# Fitting a nanobody to an AIG2-like domain

How do you grip a surface that mixes greasy side chains, exposed backbone and a negative charge? A binder has to cover the hydrocarbon without leaving polar groups cut off from water and short of partners. That is the problem posed by our target, a gamma-glutamylcyclotransferase AIG2-like domain-containing protein from Deribacterales' sequence collection, or more exactly from the bacterial order Deferribacterales. Every structure and binding outcome here is computed, with nothing measured.

Here is the target: MIIFVYGTLMKGFSGHNEYLTGKEPEAKGYIKGELFHLPEGYPIAIENSVSEVYGEIYCVTEESLFRIREYEDIDEADPLYIEKAVKVYTDREVVQAAVFLASKRYEKQIREKGVPVLSGRWRDFIL

And here is the starting nanobody: QVQLVETGGGLVQPGGSLRLSCAASGFSSNTLFIGWARQVPGKGLEWVSYILRSGTAQYQDSVKGRFTISRDNAKSTVYLQMNSLKPEDTAVYYCATLERGYSSGRYEFSWGQGTQVTVSS

Predicted complex (target, then binder):
């Protein structure tokens, strides 16, 4: 199973240490969207054609993906994140991957309370 | 906390230049960035540029190549040099910081009061 991550699941962050322990990214790439940093200390992407959100591609087991879905709280009645299959653009190819993106019902609040990460690179923004 | 005072706004013709200043007290290791947002008439607030703790500057696409953000640590001041100004740059410009709360870990803004920039012939 192929996932794209752009926040705390990236190598060197707490989510990676917990859910992707010891794994290296299969590739780096970007999705089309706008990236925001939330007051809670983690990022969220709104999918659109406006900009790019940079991150990492991982090959994961079904068990690892199940744990990651629980981490992202996607099964809540009113989830902040939704899971979607999207195109990820790498230096060599376009890859289909699962990505955790902003639910449309929260987009206004994200724009009001979040800080746009203008480069689309959360690692550079937070470090 | 950080206190912010903007100066340097005004009226300028298209193609002209302005330099905004933001005098800031109390930069710390908890200050993630300092920068500029603008309130464009008839639109919402949009971020223009900020300078990160590392000293790295970032810009929204519409101002790249025209605007330059810089920091003078000796004066505790951040500048926005705005060149090749367009009518679309007309806005109230706000200086802002993002702070990580030392005990809470939550990120919070501090805002200045704003300075008007008007680009009109």
């Amino acid at each position: 199973m192929i996932i794209f991550v752009y926040g705390t699941l990236m190598k060197g962050f707490s989510g990676h240490n917990e859910y992707l322990t010891g794994k290296e990214p299969e590739a780096k790439g970007y999705i089309k969207g706008e990236l925001f940093h939330l007051p809670e200390g983690y990022p969220i992407a709104i999918e659109n054609s406006v900009s790019e959100v940079y991150g990492e591609i991982y090959c994961v087991t079904e068990e690892s993906l199940f744990r990651i879905r629980e981490y992202e709280d996607i099964d809540e009645a009113d989830p902040l994140y939704i899971e979607k299959a999207v195109k990820v653009y790498t230096d060599r190819e376009v890859v289909q991957a699962a990505v955790f993106l902003a639910s449309k019902r929260y987009e206004k609040q994200i724009r009001e309370k979040g800080v746009p990460v203008l480069s689309g690179r959360w690692r550079d923004f937070i470090l | 906390q950080v206190q912010l005072v903007e100066t340097g706004g005004g009226l300028v013709q298209p193609g002209g230049s302005l330099r905004l200043s933001c005098a800031a007290s109390g930069f710390s290791s908890n200050t993630l960035f300092i920068g500029w947002a603008r309130q464009v008439p008839g639109k919402g607030l949009e971020w223009v540029s900020y300078i990160l703790r590392s000293g790295t500057a970032q810009y929204q696409d519409s101002v790249k190549g025209r605007f330059t953000i810089s920091r003078d640590n000796a004066k505790s001041t951040v500048y926005l040099q705005m060149n090749s100004l367009k009518p679309e740059d007309t806005a109230v410009y706000y200086c802002a910081t993002l702070e990580r709360g030392y005990s809470s870990g939550r990120y919070e803004f501090s805002w200045g009061q704003g300075t008007q920039v008007t680009v009109s012939s």

Numbering runs sequentially along each chain and follows no antibody scheme. At the outset, the binder's three CDR loops gather around target Val115, Phe125 and Ile126, with CDR3 also reaching the stretch from His37 to Gly41. All mutations are in the binder, and each is made on the best version so far, which we call the working design.

## 1. Arginine 53 to isoleucine

We begin with arginine 53 to isoleucine, in CDR2, and predicted binding is reduced. The arginine only grazes target Ile126 and Leu127. The mutant cannot be placed reliably, so the contacts offer little explanation. We keep Arg53.

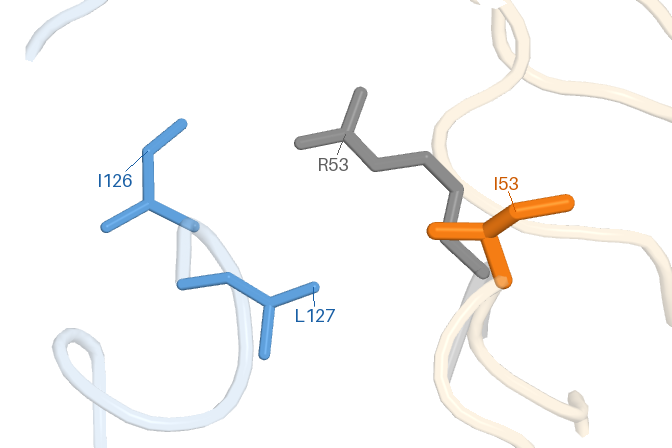
Arginine 53 to isoleucine, with the old side chain gray, the new one orange, and target Ile126 and Leu127 blue. The close-ups each come from a single predicted structure, whose polar contacts are dashed; only those that persist from model to model count as bonds in the text.

## 2. Phenylalanine 109 to valine

With phenylalanine 109 to valine, in CDR3, the modelled interaction gets much stronger. The ring rests against target Val115, whereas valine hardly reaches it, and binder Leu32 also loses contact with target Phe125. Those losses do not explain the gain, though perhaps the smaller side chain lets its neighbors settle more comfortably. This becomes the working design.

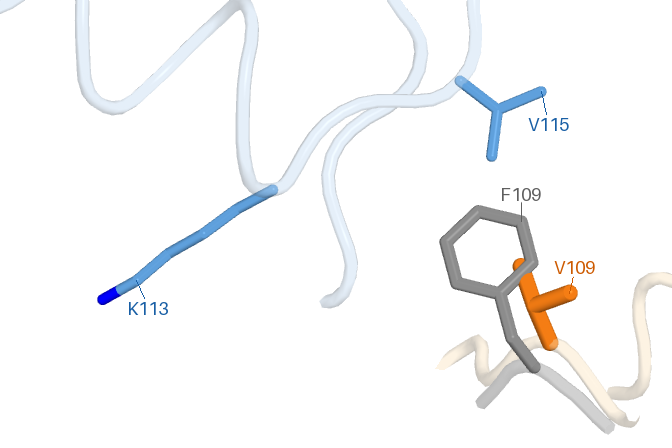
Phenylalanine 109 to valine, beside target Lys113 and Val115.

## 3. Leucine 98 to alanine

Changing leucine 98 to alanine, also in CDR3, greatly reduces predicted binding. Leucine lies against both target Val115 and Phe125, and with alanine no dependable pose emerges. A methyl group is probably too short to bridge that hydrophobic pair, so Leu98 stays.

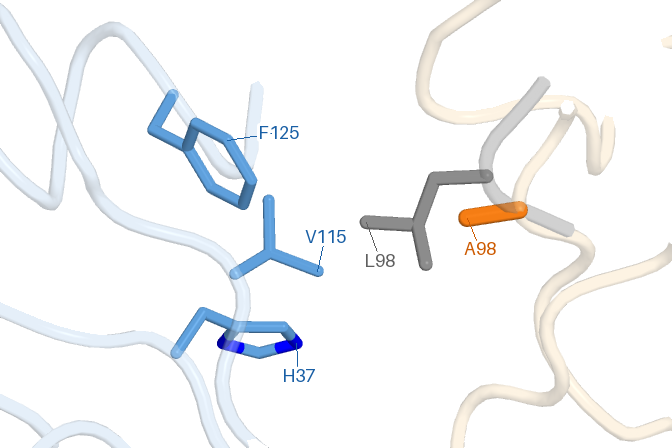
Leucine 98 to alanine, with target His37, Val115 and Phe125.

## 4. Arginine 106 to tyrosine, tyrosine 107 to serine

Now two CDR3 neighbors change, arginine 106 to tyrosine and tyrosine 107 to serine, and the modelled interaction gets weaker. Position 106 trades its salt bridge with target Glu40 for simple packing.

Binder Tyr107 spreads across target His37, Pro39, Gly41 and Ile126. Serine keeps the packing and backbone hydrogen bond with Pro39 and adds a hydrogen bond to His37, but covers less surface. Binder Leu98 also loses target Val115. Either mutation could be responsible, and neither is carried forward.

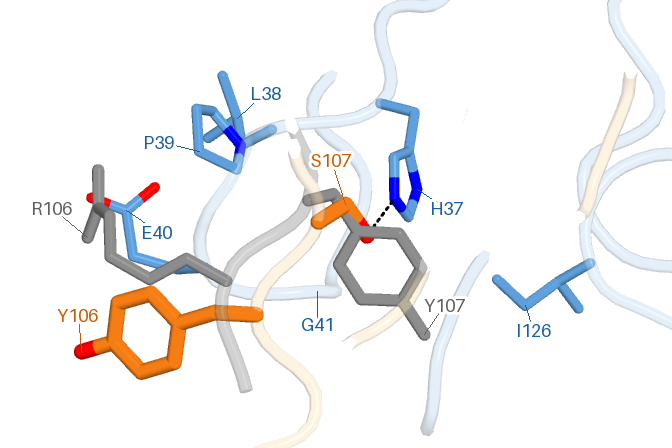
Arginine 106 to tyrosine and tyrosine 107 to serine, with target His37 through Gly41 and Ile126.

## 5. Tyrosine 50 to phenylalanine

Take tyrosine 50 to phenylalanine, in CDR2, and predicted binding falls sharply. The tyrosine hydrogen-bonds to the target backbone at Pro116 and Leu118 while its ring leans on Leu118 and Phe125. Phenylalanine lacks only the hydroxyl, yet the mutant has no convincing placement, which suggests that those bonds anchor the binder. We retain Tyr50.

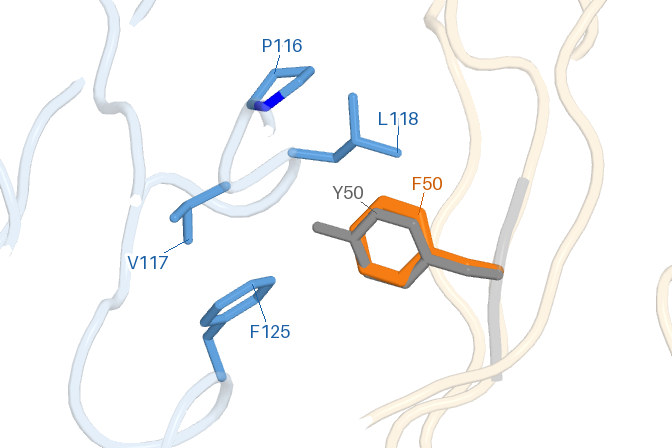
Tyrosine 50 to phenylalanine, overlaid on the earlier pose, with target Pro116, Leu118 and Phe125.

## 6. Leucine 98 to isoleucine, glycine 105 to phenylalanine

This design pairs leucine 98 to isoleucine with glycine 105 to phenylalanine in CDR3, and the modelled interaction gets far weaker. Where glycine merely brushes target Pro39, phenylalanine reaches Phe13, Gly41, Trp122 and Ile126, with a backbone hydrogen bond to His37. Binder Tyr107 gains contacts too.

But look at the price. Isoleucine holds target Val115 without Phe125, binder Arg106 loses its salt bridge, and binder Arg53 loses the hydrogen bonds it makes in the working design to the backbone of target Ile126 and Leu127. These losses plausibly outweigh the new packing, though we cannot separate the mutations. Both are dropped.

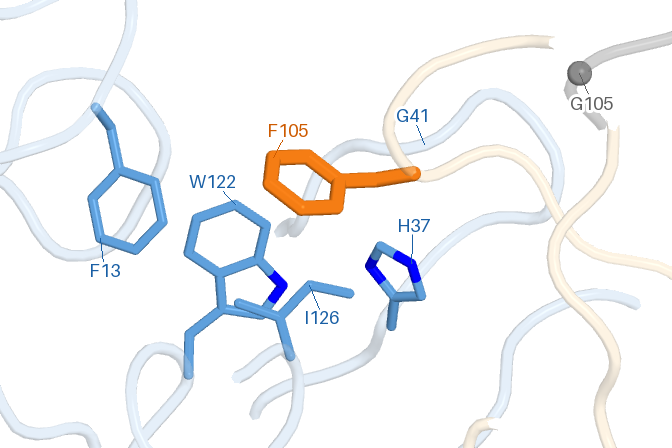
Glycine 105 to phenylalanine, with the old binder overlaid on the new pose, near target Phe13, His37, Gly41, Trp122 and Ile126.

## 7. Glutamine 58 to leucine

In CDR2, glutamine 58 to leucine improves predicted binding. Both side chains sit against target Leu118 and Ser119, but hydrocarbon probably suits Leu118 better than a polar amide does. Binder Leu32 also regains target Phe125. Leu58 joins Val109 in the working design.

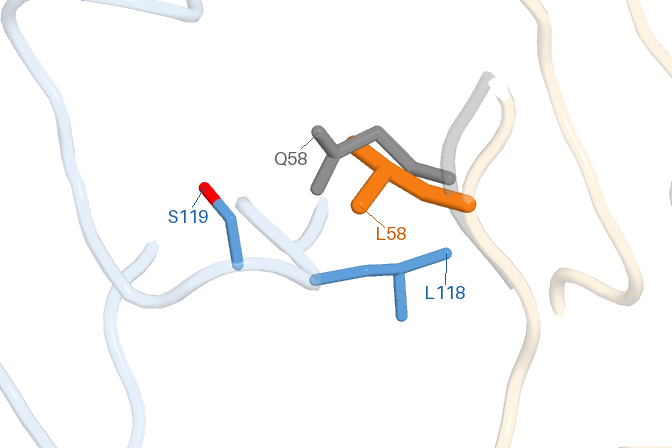
Glutamine 58 to leucine, beside target Leu118 and Ser119.

## 8. Leucine 52 to tyrosine, arginine 106 to tyrosine

Combine leucine 52 to tyrosine in CDR2 with arginine 106 to tyrosine in CDR3, and predicted binding is greatly reduced. The original residues supply packing against target Phe125 and the salt bridge to Glu40, respectively. The mutant's pose is uncertain, so crowding and lost charge pairing are only possible explanations. We keep neither mutation.

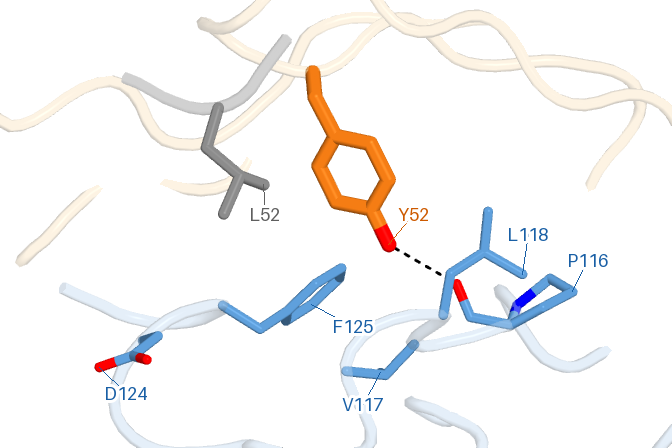
Leucine 52 to tyrosine, with target Leu118, Asp124 and Phe125 among the residues shown.

## 9. Serine 104 to threonine

Serine 104 to threonine leaves predicted binding essentially unchanged. Neither residue makes a lasting target contact from this part of CDR3, so the extra methyl group presumably has little to act on. The working design stays as it is.

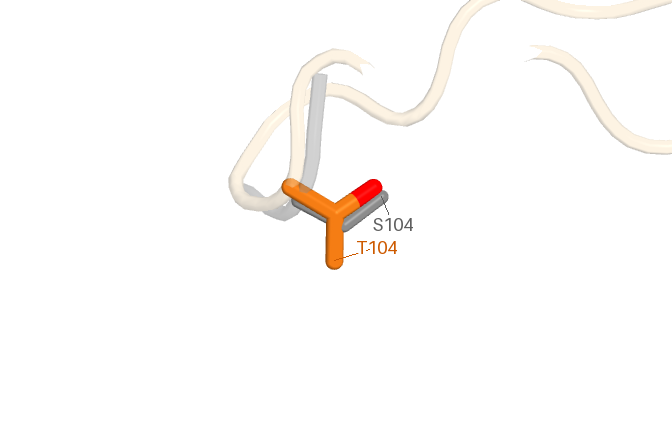
Serine 104 to threonine, with no target residue close enough to draw.

## 10. Leucine 52 to valine

When we go from leucine 52 to valine, the modelled interaction gets weaker. Leucine reaches from CDR2 to the ring of target Phe125, while valine just skims Asp124. Both are hydrophobic, so the likely issue is reach. Leu52 remains.

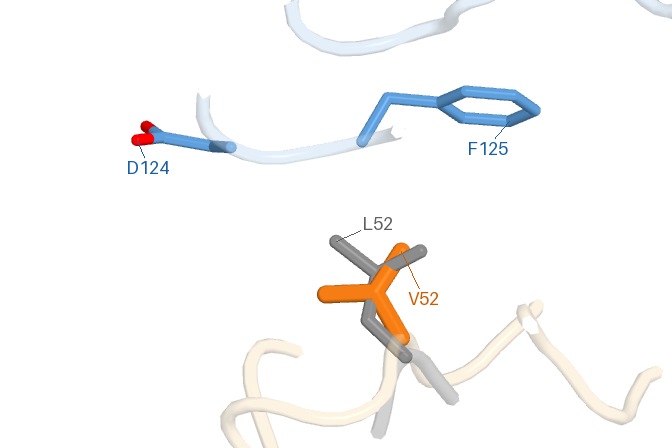
Leucine 52 to valine, near target Asp124 and Phe125.

## 11. Phenylalanine 33 to leucine, serine 104 to threonine

Here phenylalanine 33 to leucine, in CDR1, comes with serine 104 to threonine, and predicted binding is improved. Phenylalanine touches target Val115 and Phe125, while leucine keeps only Phe125. Position 104 still has no stable contact.

Because the threonine alone makes little difference, Leu33 is the likely contributor, perhaps by fitting more easily beside the target's ring. Both mutations enter the working design.

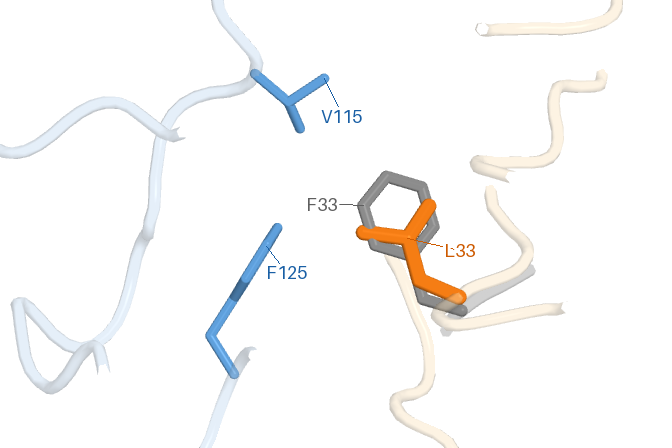
Phenylalanine 33 to leucine, with target Val115 and Phe125.

## 12. Leucine 98 to arginine

Mutating leucine 98 to arginine makes the modelled interaction much weaker. In place of leucine's contacts with target Val115 and Phe125, we get no trustworthy pose. A long, charged side chain is probably costly to bury against those nonpolar groups, and we keep the leucine.

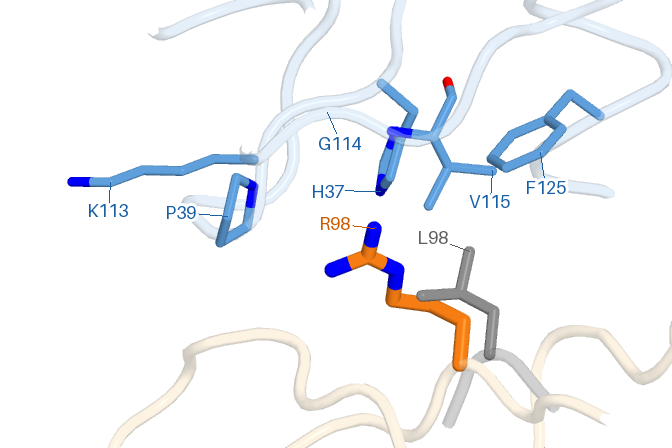
Leucine 98 to arginine, amid target residues including His37, Lys113, Val115 and Phe125.

## 13. Arginine 53 to leucine, leucine 98 to aspartate

With arginine 53 to leucine and leucine 98 to aspartate together, predicted binding drops steeply. Position 53 gives up its hydrogen bond to the backbone of target Ile126 and finds no consistent partner. Aspartate only grazes target His37 and Val115, leaving Phe125. Both changes look unfavorable, but their shares are unknown, and neither is kept.

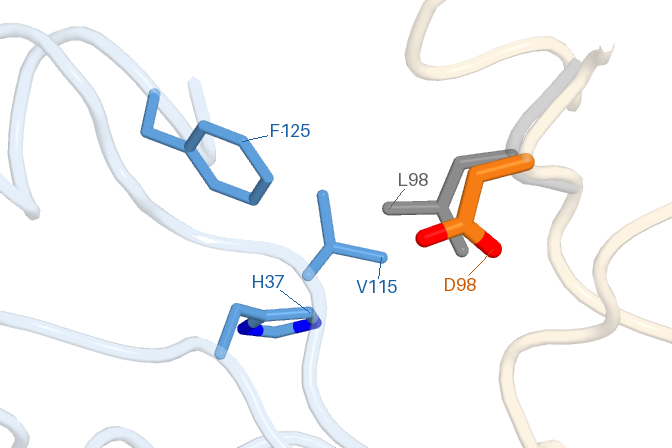
Leucine 98 to aspartate, near target His37, Val115 and Phe125.

## 14. Arginine 106 to tryptophan

For arginine 106 to tryptophan, the modelled interaction gets far weaker. The salt bridge to target Glu40 gives way to glancing contact with Pro39 and Glu40. This mutation comes alone, so it suggests more directly that aromatic bulk cannot replace the positive charge. Arg106 stays.

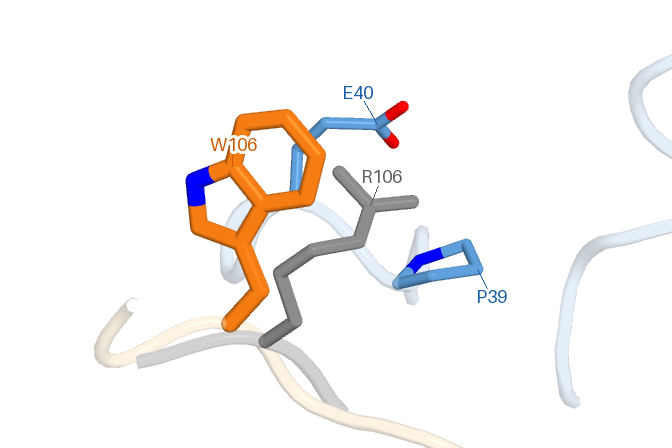
Arginine 106 to tryptophan, beside target Pro39 and Glu40.

## 15. Tyrosine 50 to arginine

Changing tyrosine 50 to arginine reduces predicted binding by a wide margin, and the mutant cannot be positioned with confidence. Arginine can donate hydrogen bonds, but it probably cannot reproduce tyrosine's geometry at the backbone of target Pro116 and Leu118, or its fit against Phe125. We keep the tyrosine.

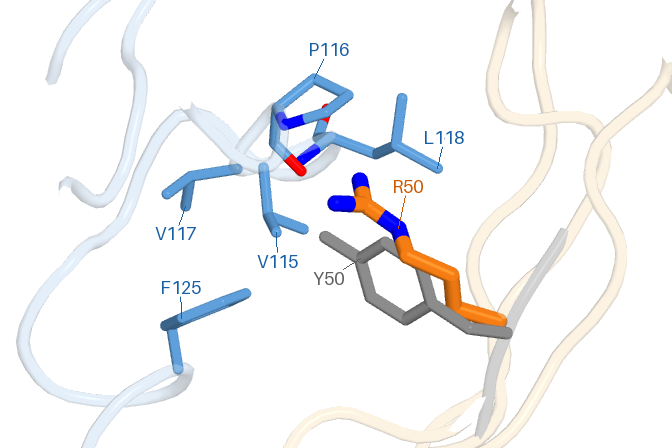
Tyrosine 50 to arginine, overlaid on the earlier pose, with target Val115 through Leu118 and Phe125.

## What this target wants

The best design overall carries phenylalanine 33 to leucine, glutamine 58 to leucine, serine 104 to threonine and phenylalanine 109 to valine. Its predicted binding is greatly improved over the start, and its interface is modelled with confidence.

Here is its sequence: QVQLVETGGGLVQPGGSLRLSCAASGFSSNTLLIGWARQVPGKGLEWVSYILRSGTALYQDSVKGRFTISRDNAKSTVYLQMNSLKPEDTAVYYCATLERGYSTGRYEVSWGQGTQVTVSS

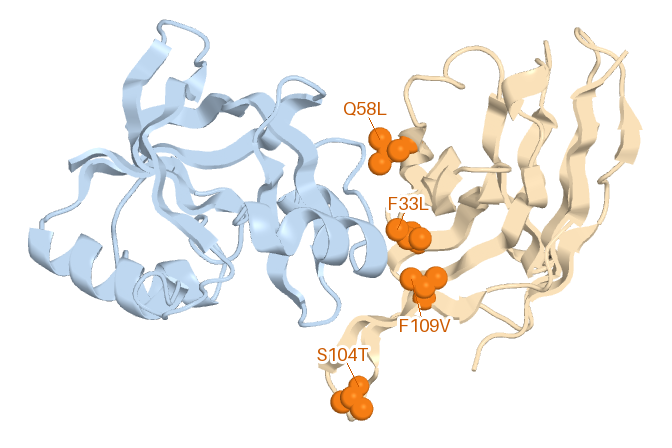
The final complex, with the target pale blue, the binder pale orange and side chains that differ from the start as orange spheres.

So what do the predictions favor? Around target Phe125, they favor leucines at binder positions 33, 52 and 98, with Leu98 also covering target Val115. They prefer another leucine at 58, against target Leu118, and valine over phenylalanine at 109.

They also favor specific polar partners: binder Tyr50 for the target backbone at Pro116 and Leu118, binder Arg53 for the backbone of target Ile126, and binder Arg106 for target Glu40. Binder Tyr107 covers the area around target Pro39, though it is never changed alone, and the contacts of binder Leu32 and Trp47 go untested.

The predictions argue against shortening binder position 52 or 98, putting charge at 98, removing the hydroxyl at 50, or exchanging Arg53 or Arg106 for a hydrophobic residue. They favor moderately sized hydrophobic side chains that leave these polar anchors in place.